# Editing a minibinder against an actinomycete ribosomal-protein-alanine N-acetyltransferase

The starting design was a helical, 70-residue minibinder set against a ribosomal-protein-alanine N-acetyltransferase from Actinomycetota. Its second helix and neighboring loops lay along target E24, L30 and Y130. Its fourth helix crossed the target's strands around M59, H66 and E104, and its tail reached toward E18 and W26. The structures and binding effects described here all came from computer models, not experiments.

Target: MEIAPLKKKDLRSIVAIEKASFPEPWSEALLRSELDAGESRRYTKAVIDKNIVGYLGLMFVDDEVHVNTLAVLPDARGKGVASRLLLDGIRASLERAAIHMTLEVAVTNEGAQGLYRRFGMAPVGVRRGYYAQGEDALVMWARDLDSEIECARRDVIAESLGLTL

Starting binder: MKEEPSAEELLKEGLKYFRRLKEKFKDDPPFQRHSEEFFLEVLKEWIESGAVKNFRQLYFRVFRFMGGRA

The two are predicted to dock like this:
């Protein structure tokens, strides 16, 4: 499995993943706009056997990193793809002193919530009716990602995937 | 010292940017989902809590509010 920068040539594959992952997928135009947004953004893909199986979109605001989107193809789940994307994304965030991570996730998305909790994220609030058909969003934060405790947490995750950080 | 925008300036600019993003991404349902009334309630909370103090923070938070999904 390789993690690499997402490129404009990848957009057809990413649109397909969006449609498979979200009830209200992002358009190609929005994705292209994000790739053109410069250094405030970091979009990466996960590749298995030359196929794009997932992607992560990050936005940097001062010492914060915001997860704008994270998706993995259903057929590629259970292979540590999302964890691998997040490990890479947090490494890059720390290199630019973005040490606090935040995101919104559907209250019904137990798999994603479990993943984020493993990475040290905790809920801090609910945005009622945030998603389609009035579904609520859980607001999650991880603070001080550069701390020894949080670095050790990610070392354990990396070891479980056969990686060295 | 830099002068920070007032709460009124942040509200005005935030609403302007919200409308701009709705128009720019009119073919993206996430950007069409929320009313101006709902957005303004959230924007006021950000300003009151100090989560938004300047236009840079404003623009990024408005974008994530409308389109973010993880």
């Amino acid at each position: 499995m390789e993690i690499a920068p997402l490129k404009k040539k990848d957009l057809r594959s990413i649109v397909a993943i969006e449609k498979a992952s979200f009830p209200e997928p992002w358009s190609e135009a929005l994705l292209r706009s994000e790739l053109d947004a410069g250094e405030s953004r970091r979009y990466t893909k996960a590749v298995i056997d030359k196929n794009i199986v997932g992607y992560l979109g990050l936005m940097f605001v001062d010492d914060e990193v915001h997860v704008n989107t994270l998706a993995v193809l259903p057929d590629a789940r259970g292979k540590g793809v999302a964890s691998r994307l997040l490990l890479d994304g947090i490494r890059a965030s720390l290199e630019r002193a973005a040490i606090h991570m935040t995101l919104e996730v559907a209250v019904t998305n137990e798999g994603a919530q479990g993943l984020y909790r493993r990475f040290g994220m905790a809920p801090v609030g609910v945005r009622r009716g945030y998603y389609a058909q009035g579904e609520d969003a859980l607001v999650m934060w991880a603070r001080d990602l550069d701390s020894e405790i949080e670095c050790a947490r990610r070392d354990v995750i990396a070891e479980s995937l056969g990686l060295t950080l | 010292m830099k002068e920070e925008p007032s709460a009124e300036e942040l509200l005005k600019e935030g609403l302007k940017y919200f409308r701009r993003l709705k128009e720019k991404f009119k073919d993206d349902p996430p950007f069409q989902r929320h009313s101006e009334e709902f957005f303004l309630e959230v924007l006021k909370e950000w300003i009151e809590s100090g989560a938004v103090k300047n236009f840079r923070q404003l623009y990024f938070r408005v974008f994530r509010f409308m389109g973010g999904r993880a």

Each candidate carried one edit to the template, meaning the best design up to that point, and was compared with it. Edited positions always belong to the binder.

## Around target R127 and Y130

The first candidate changed R to H at position 33, in the second helix. The arginine had formed a salt bridge with target E24, hydrogen-bonded to the Y130 backbone and packed against Y130 and Y131. Predicted binding was about the same, so the template stood. Histidine kept only the Y131 contact and added A132, suggesting that the salt bridge was dispensable when a ring could pack there.

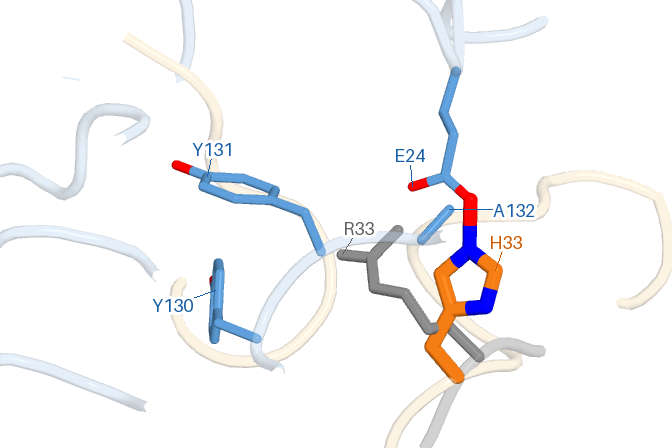
R to H at position 33 near target E24, Y130, Y131 and A132, with the old side chain gray, the new one orange and target residues blue. Dashes in these pictures mark polar contacts in a single prediction; some don't hold up in repeat predictions, and the text doesn't count them.

Next came F to L at position 65, in the fourth helix, where phenylalanine rested on target Y130 and hydrogen-bonded to it through the backbone. This candidate was predicted to bind about as well and was not adopted. Leucine preserved both interactions and reached target R127, so an aliphatic side chain apparently served as well as a ring.

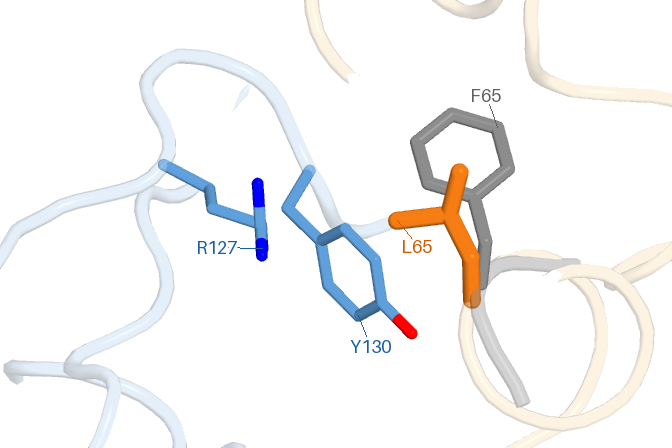
F to L at position 65, with target R127 and Y130.

The edit V to A at position 42 shortened a third-helix residue that only grazed target R127. It left predicted binding essentially unchanged, and valine stayed. Alanine grazed R127 too, and new contacts elsewhere, including binder F38 against target Y130, brought no clear benefit.

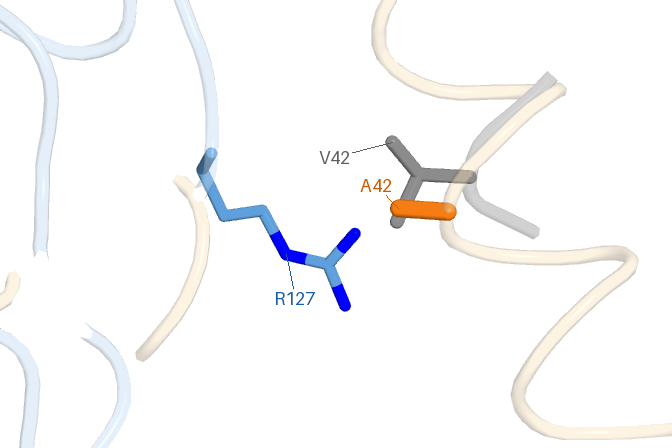
V to A at position 42, beside target R127.

## The surface at target W26 and L30

Another candidate changed F to D at position 25, a loop residue that lay against target L30 and S33. It was predicted to bind worse and was dropped. The model could not place this binder reliably, so its contacts were unknown. Plausibly, a small charged side chain made a poor cover for a leucine.

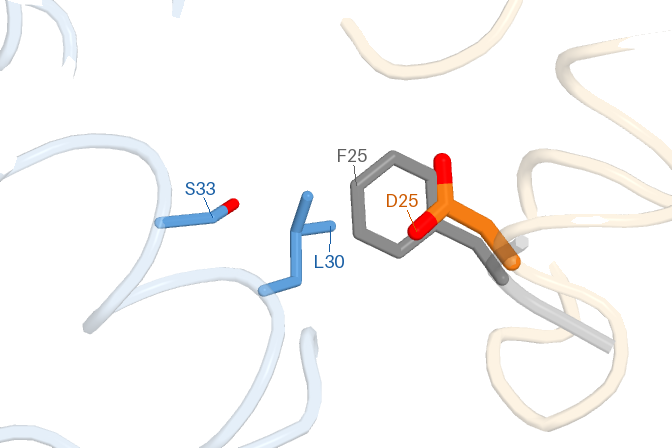
F to D at position 25, with target L30 and S33.

At the end of the fourth helix, the edit was G to A at position 67. Glycine had held target W26 through a backbone hydrogen bond alone. The edit was predicted to boost binding greatly, and this candidate became the template. Alanine kept the bond and set its methyl group against the tryptophan. The tail also shifted: binder G68 gained a backbone hydrogen bond to target Y130, and binder A70 traded target V67 and L103 for Y131. The added packing, the shifted tail and alanine's preference for helices may all have contributed.

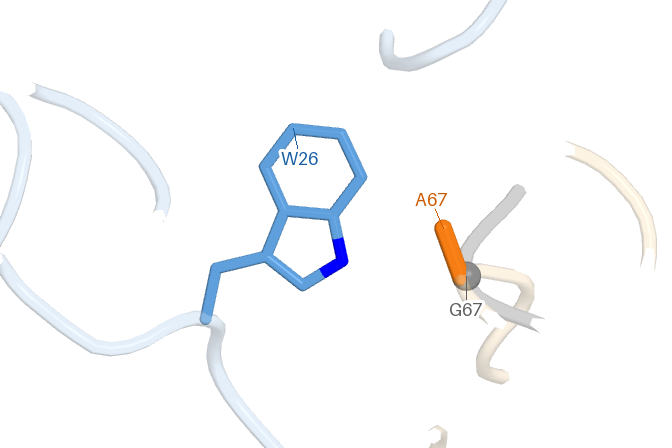
G to A at position 67, next to target W26.

## The strand face and the third helix

The edit F to A at position 60 removed a fourth-helix ring that touched target S40, M59 and V61. The resulting design was predicted to bind better and took over as the template. Alanine still met M59 and V61, and binder N54 gained a hydrogen bond to target D62, although a few contacts around the second helix lapsed. The ring may have been bulkier than this spot comfortably allowed.

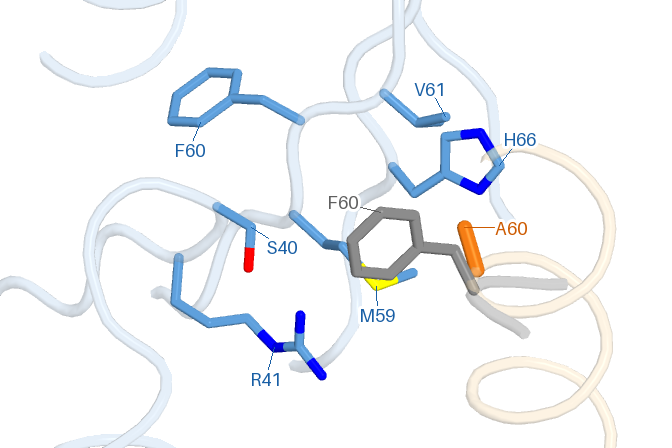
F to A at position 60, with target residues including S40, M59 and V61.

In the third helix, S to A at position 49 replaced a residue with no lasting target contact. No real change in binding was predicted, and serine was retained. Alanine also stayed clear of the target, consistent with a position outside the interface.

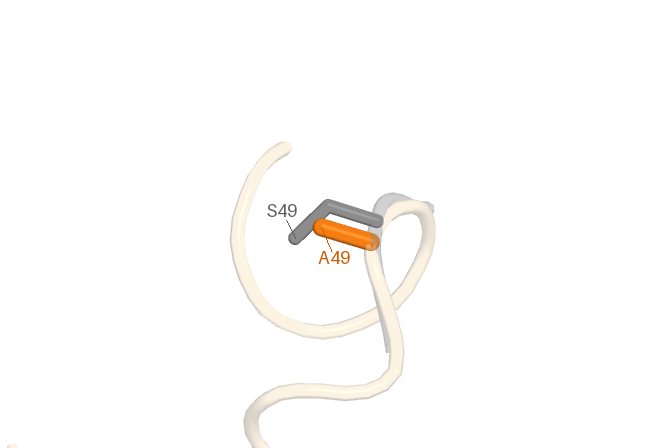
S to A at position 49, with no target residue near enough to draw.

Back on the fourth helix came R to Y at position 61. Arginine had paired with the charge of target E64 and leaned on H66. Tyrosine was predicted to boost binding, so it joined A60 and A67 in the template. It hydrogen-bonded to E64 and packed against both E64 and H66. A fairly rigid ring with a polar tip probably suited this patch by covering surface while still giving the carboxylate a partner.

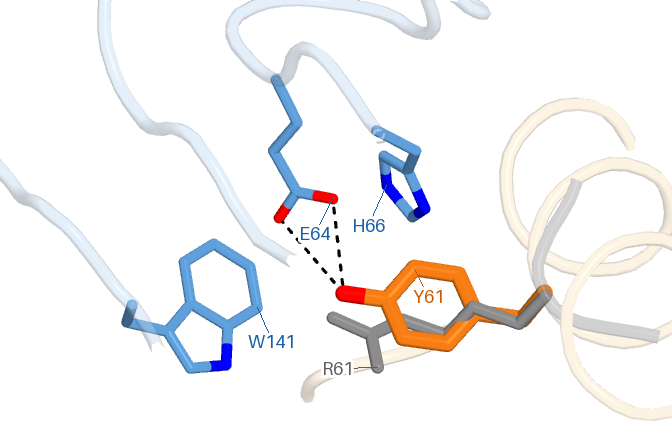
R to Y at position 61, with target E64, H66 and W141.

The following candidate changed F to T at position 63, where the fourth-helix ring spanned target L30, E34 and M59. It was predicted to bind far worse and was discarded. Threonine reached only M59, and binder N54 lost its bond to target D62. The short side chain likely left a gap beside L30 that new contacts in the tail could not offset.

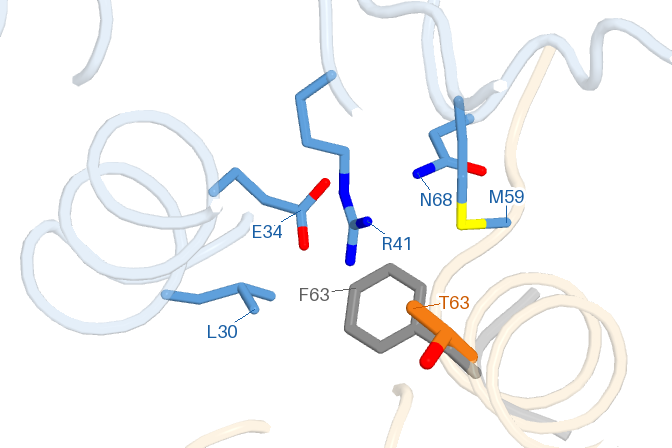
F to T at position 63, with target residues including L30, E34 and M59.

## Target Y131 and the binder's tail

The edit R to K at position 33 revisited the arginine, which in this template contacted target E24, Y131 and the Y130 backbone. Lysine was predicted to diminish binding, so arginine remained. Only the bond to Y130 survived, and binder A70 also left Y131. Histidine had lost the salt bridge without evident cost while keeping Y131, so packing on that tyrosine may have mattered more than positive charge.

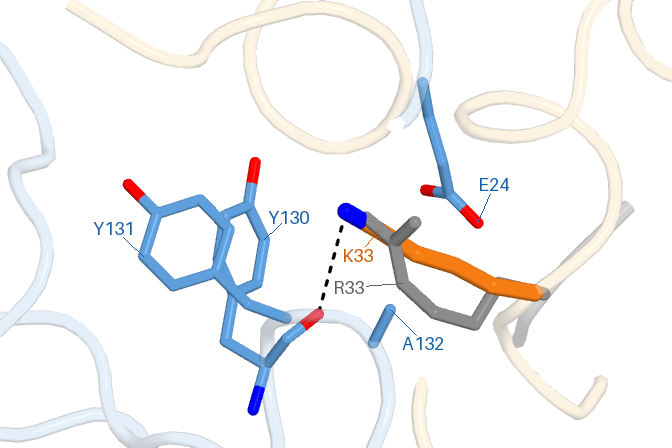
R to K at position 33, with target E24, Y130, Y131 and A132.

In the tail, G to S at position 68 altered a residue whose backbone hydrogen-bonded to target Y130. Predicted binding held about level, and the template kept glycine. Serine packed on Y130 and hydrogen-bonded to Y131, but the backbone bonds from binder positions 64 and 68 to Y130 disappeared. Gains and losses seemed to cancel.

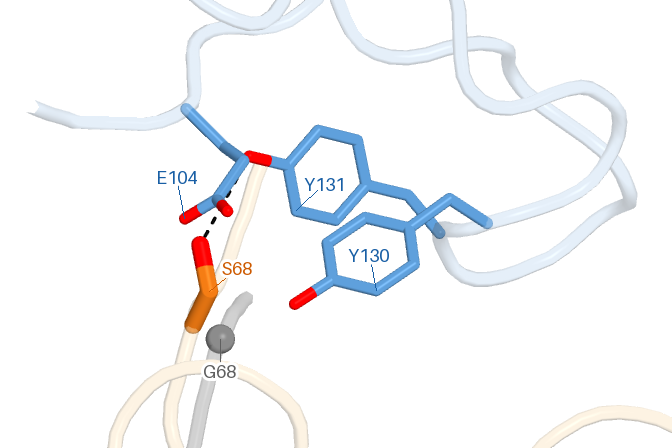
G to S at position 68, with target E104, Y130 and Y131.

Next door, the edit was R to I at position 69. This arginine formed a salt bridge with target E18, lay against F22, E24 and W26, and hydrogen-bonded to T69 and the N68 backbone. The candidate was predicted to bind worse and was set aside. Isoleucine packed on target W26, N68 and T69 and made a backbone bond to Y131, but it probably lacked the length and charge to engage E18.

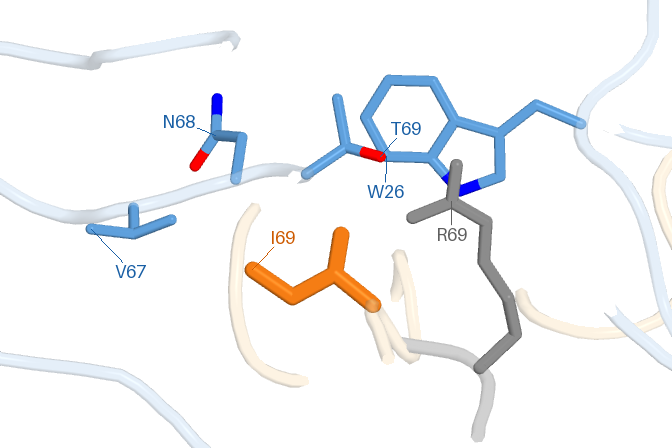
R to I at position 69, with the old binder overlaid on the new pose, near target W26, V67, N68 and T69.

## Along target L30, D62, W26 and N68

The edit F to Y at position 31 added a hydroxyl to a second-helix ring that sat on target L30. It was predicted to diminish binding sharply and was not kept. Tyrosine still sat on L30, so the contacts did not explain the drop. One possibility was that the hydroxyl had no room or no partner.

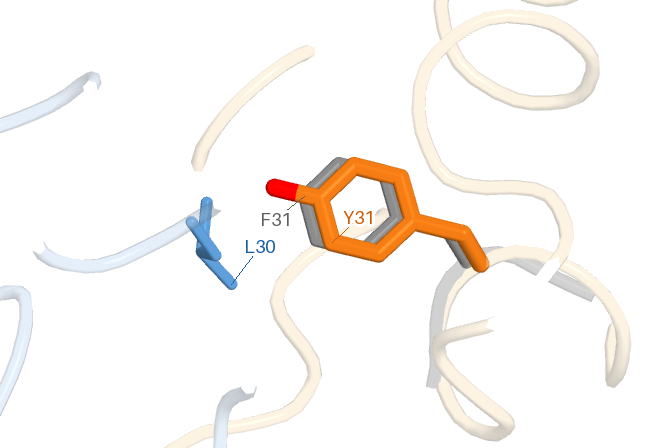
F to Y at position 31, against target L30.

A charge reversal followed, R to D at position 56, at a fourth-helix residue salt-bridged to target D62. The candidate was predicted to bind much like the template, which stayed in place. Aspartate put a negative charge close to D62 without obvious penalty, perhaps because water screened the pair.

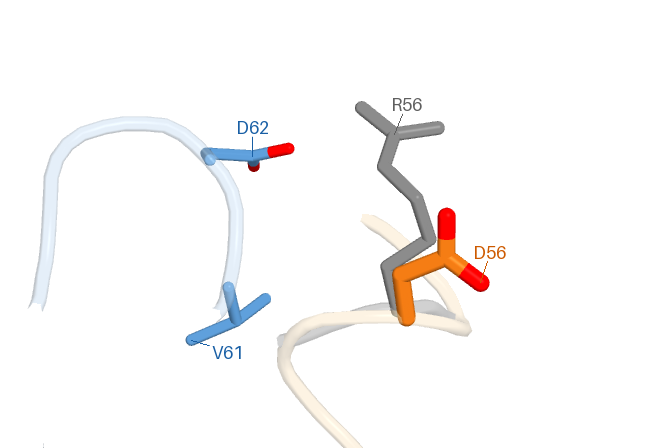
R to D at position 56, with target V61 and D62.

With A to I at position 67, a larger side chain replaced the alanine that packed on target W26 and bonded to it through the backbone. The predicted effect was roughly neutral, and alanine was retained. Isoleucine packed on target W26 and N68 but lost the hydrogen bond. The site seemed to tolerate extra bulk without rewarding it.

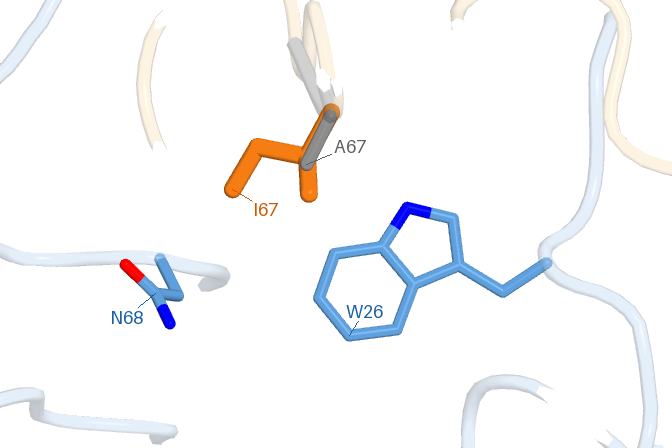
A to I at position 67, with target W26 and N68.

Another candidate changed F to Y at position 63, again replacing the ring that met target L30, E34 and M59. Predicted binding was worse, and phenylalanine stayed. Tyrosine packed on E34 and hydrogen-bonded to it, but left L30 and M59. Threonine had also lost L30, suggesting that this nonpolar contact was worth more than a new hydrogen bond.

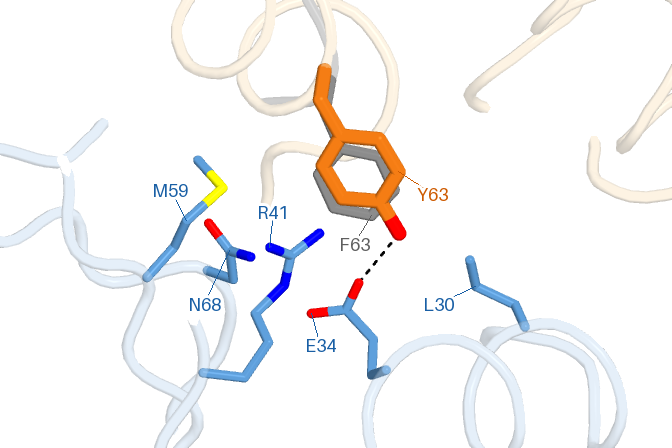
F to Y at position 63, with target residues including L30, E34 and M59.

The edit R to L at position 69 again removed the arginine that linked target E18, N68 and T69 while resting on F22, E24 and W26. This too was predicted to diminish binding and was rejected. Leucine packed on target F22, N68 and T69 and made a backbone bond to Y131. Like isoleucine, it gave up the salt bridge and arginine's hydrogen bonds, which nonpolar packing apparently could not replace.

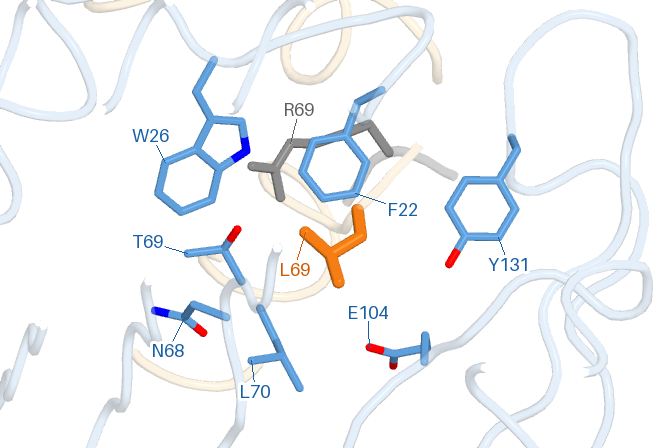
R to L at position 69, with target residues including F22, W26, N68 and T69.

## What this target wants from a binder

The best design overall combined G to A at position 67, F to A at position 60 and R to Y at position 61. It was predicted to bind far better than the start, with a confidently modelled interface.

Final binder: MKEEPSAEELLKEGLKYFRRLKEKFKDDPPFQRHSEEFFLEVLKEWIESGAVKNFRQLYAYVFRFMAGRA

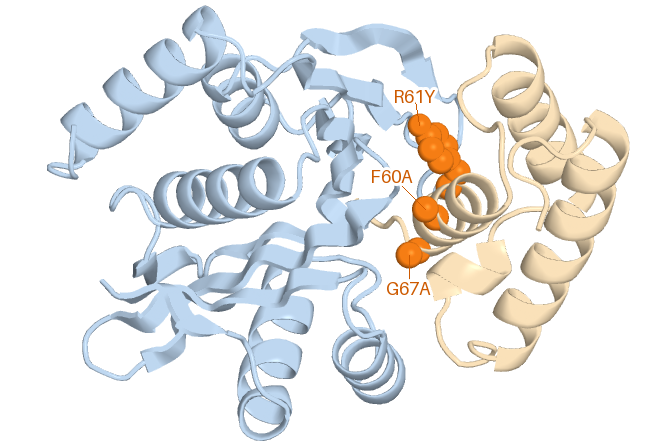
The final complex, with the target pale blue, the binder pale orange and side chains that differ from the start as orange spheres.

The predictions favored phenylalanines at binder positions 25, 31 and 63, covering target L30. They disfavored every polar substitute tried there, even tyrosine at 31 or 63. On the fourth helix, they favored a small residue at 60 against target M59 and V61, tyrosine at 61 over E64 and H66, and a nonpolar side chain at 67 against W26, where alanine sufficed and glycine was best avoided.

Charge appeared to matter selectively. The models preferred arginine at 69, reaching target E18, over leucine or isoleucine. At 33 they favored a residue that packed on target Y131, meaning arginine or histidine rather than lysine. Positions 42, 49, 56, 65 and 68 tolerated the edits tried. Binder R64, which engaged target H66, T102 and E104, looked central but was never edited, so its importance remained untested.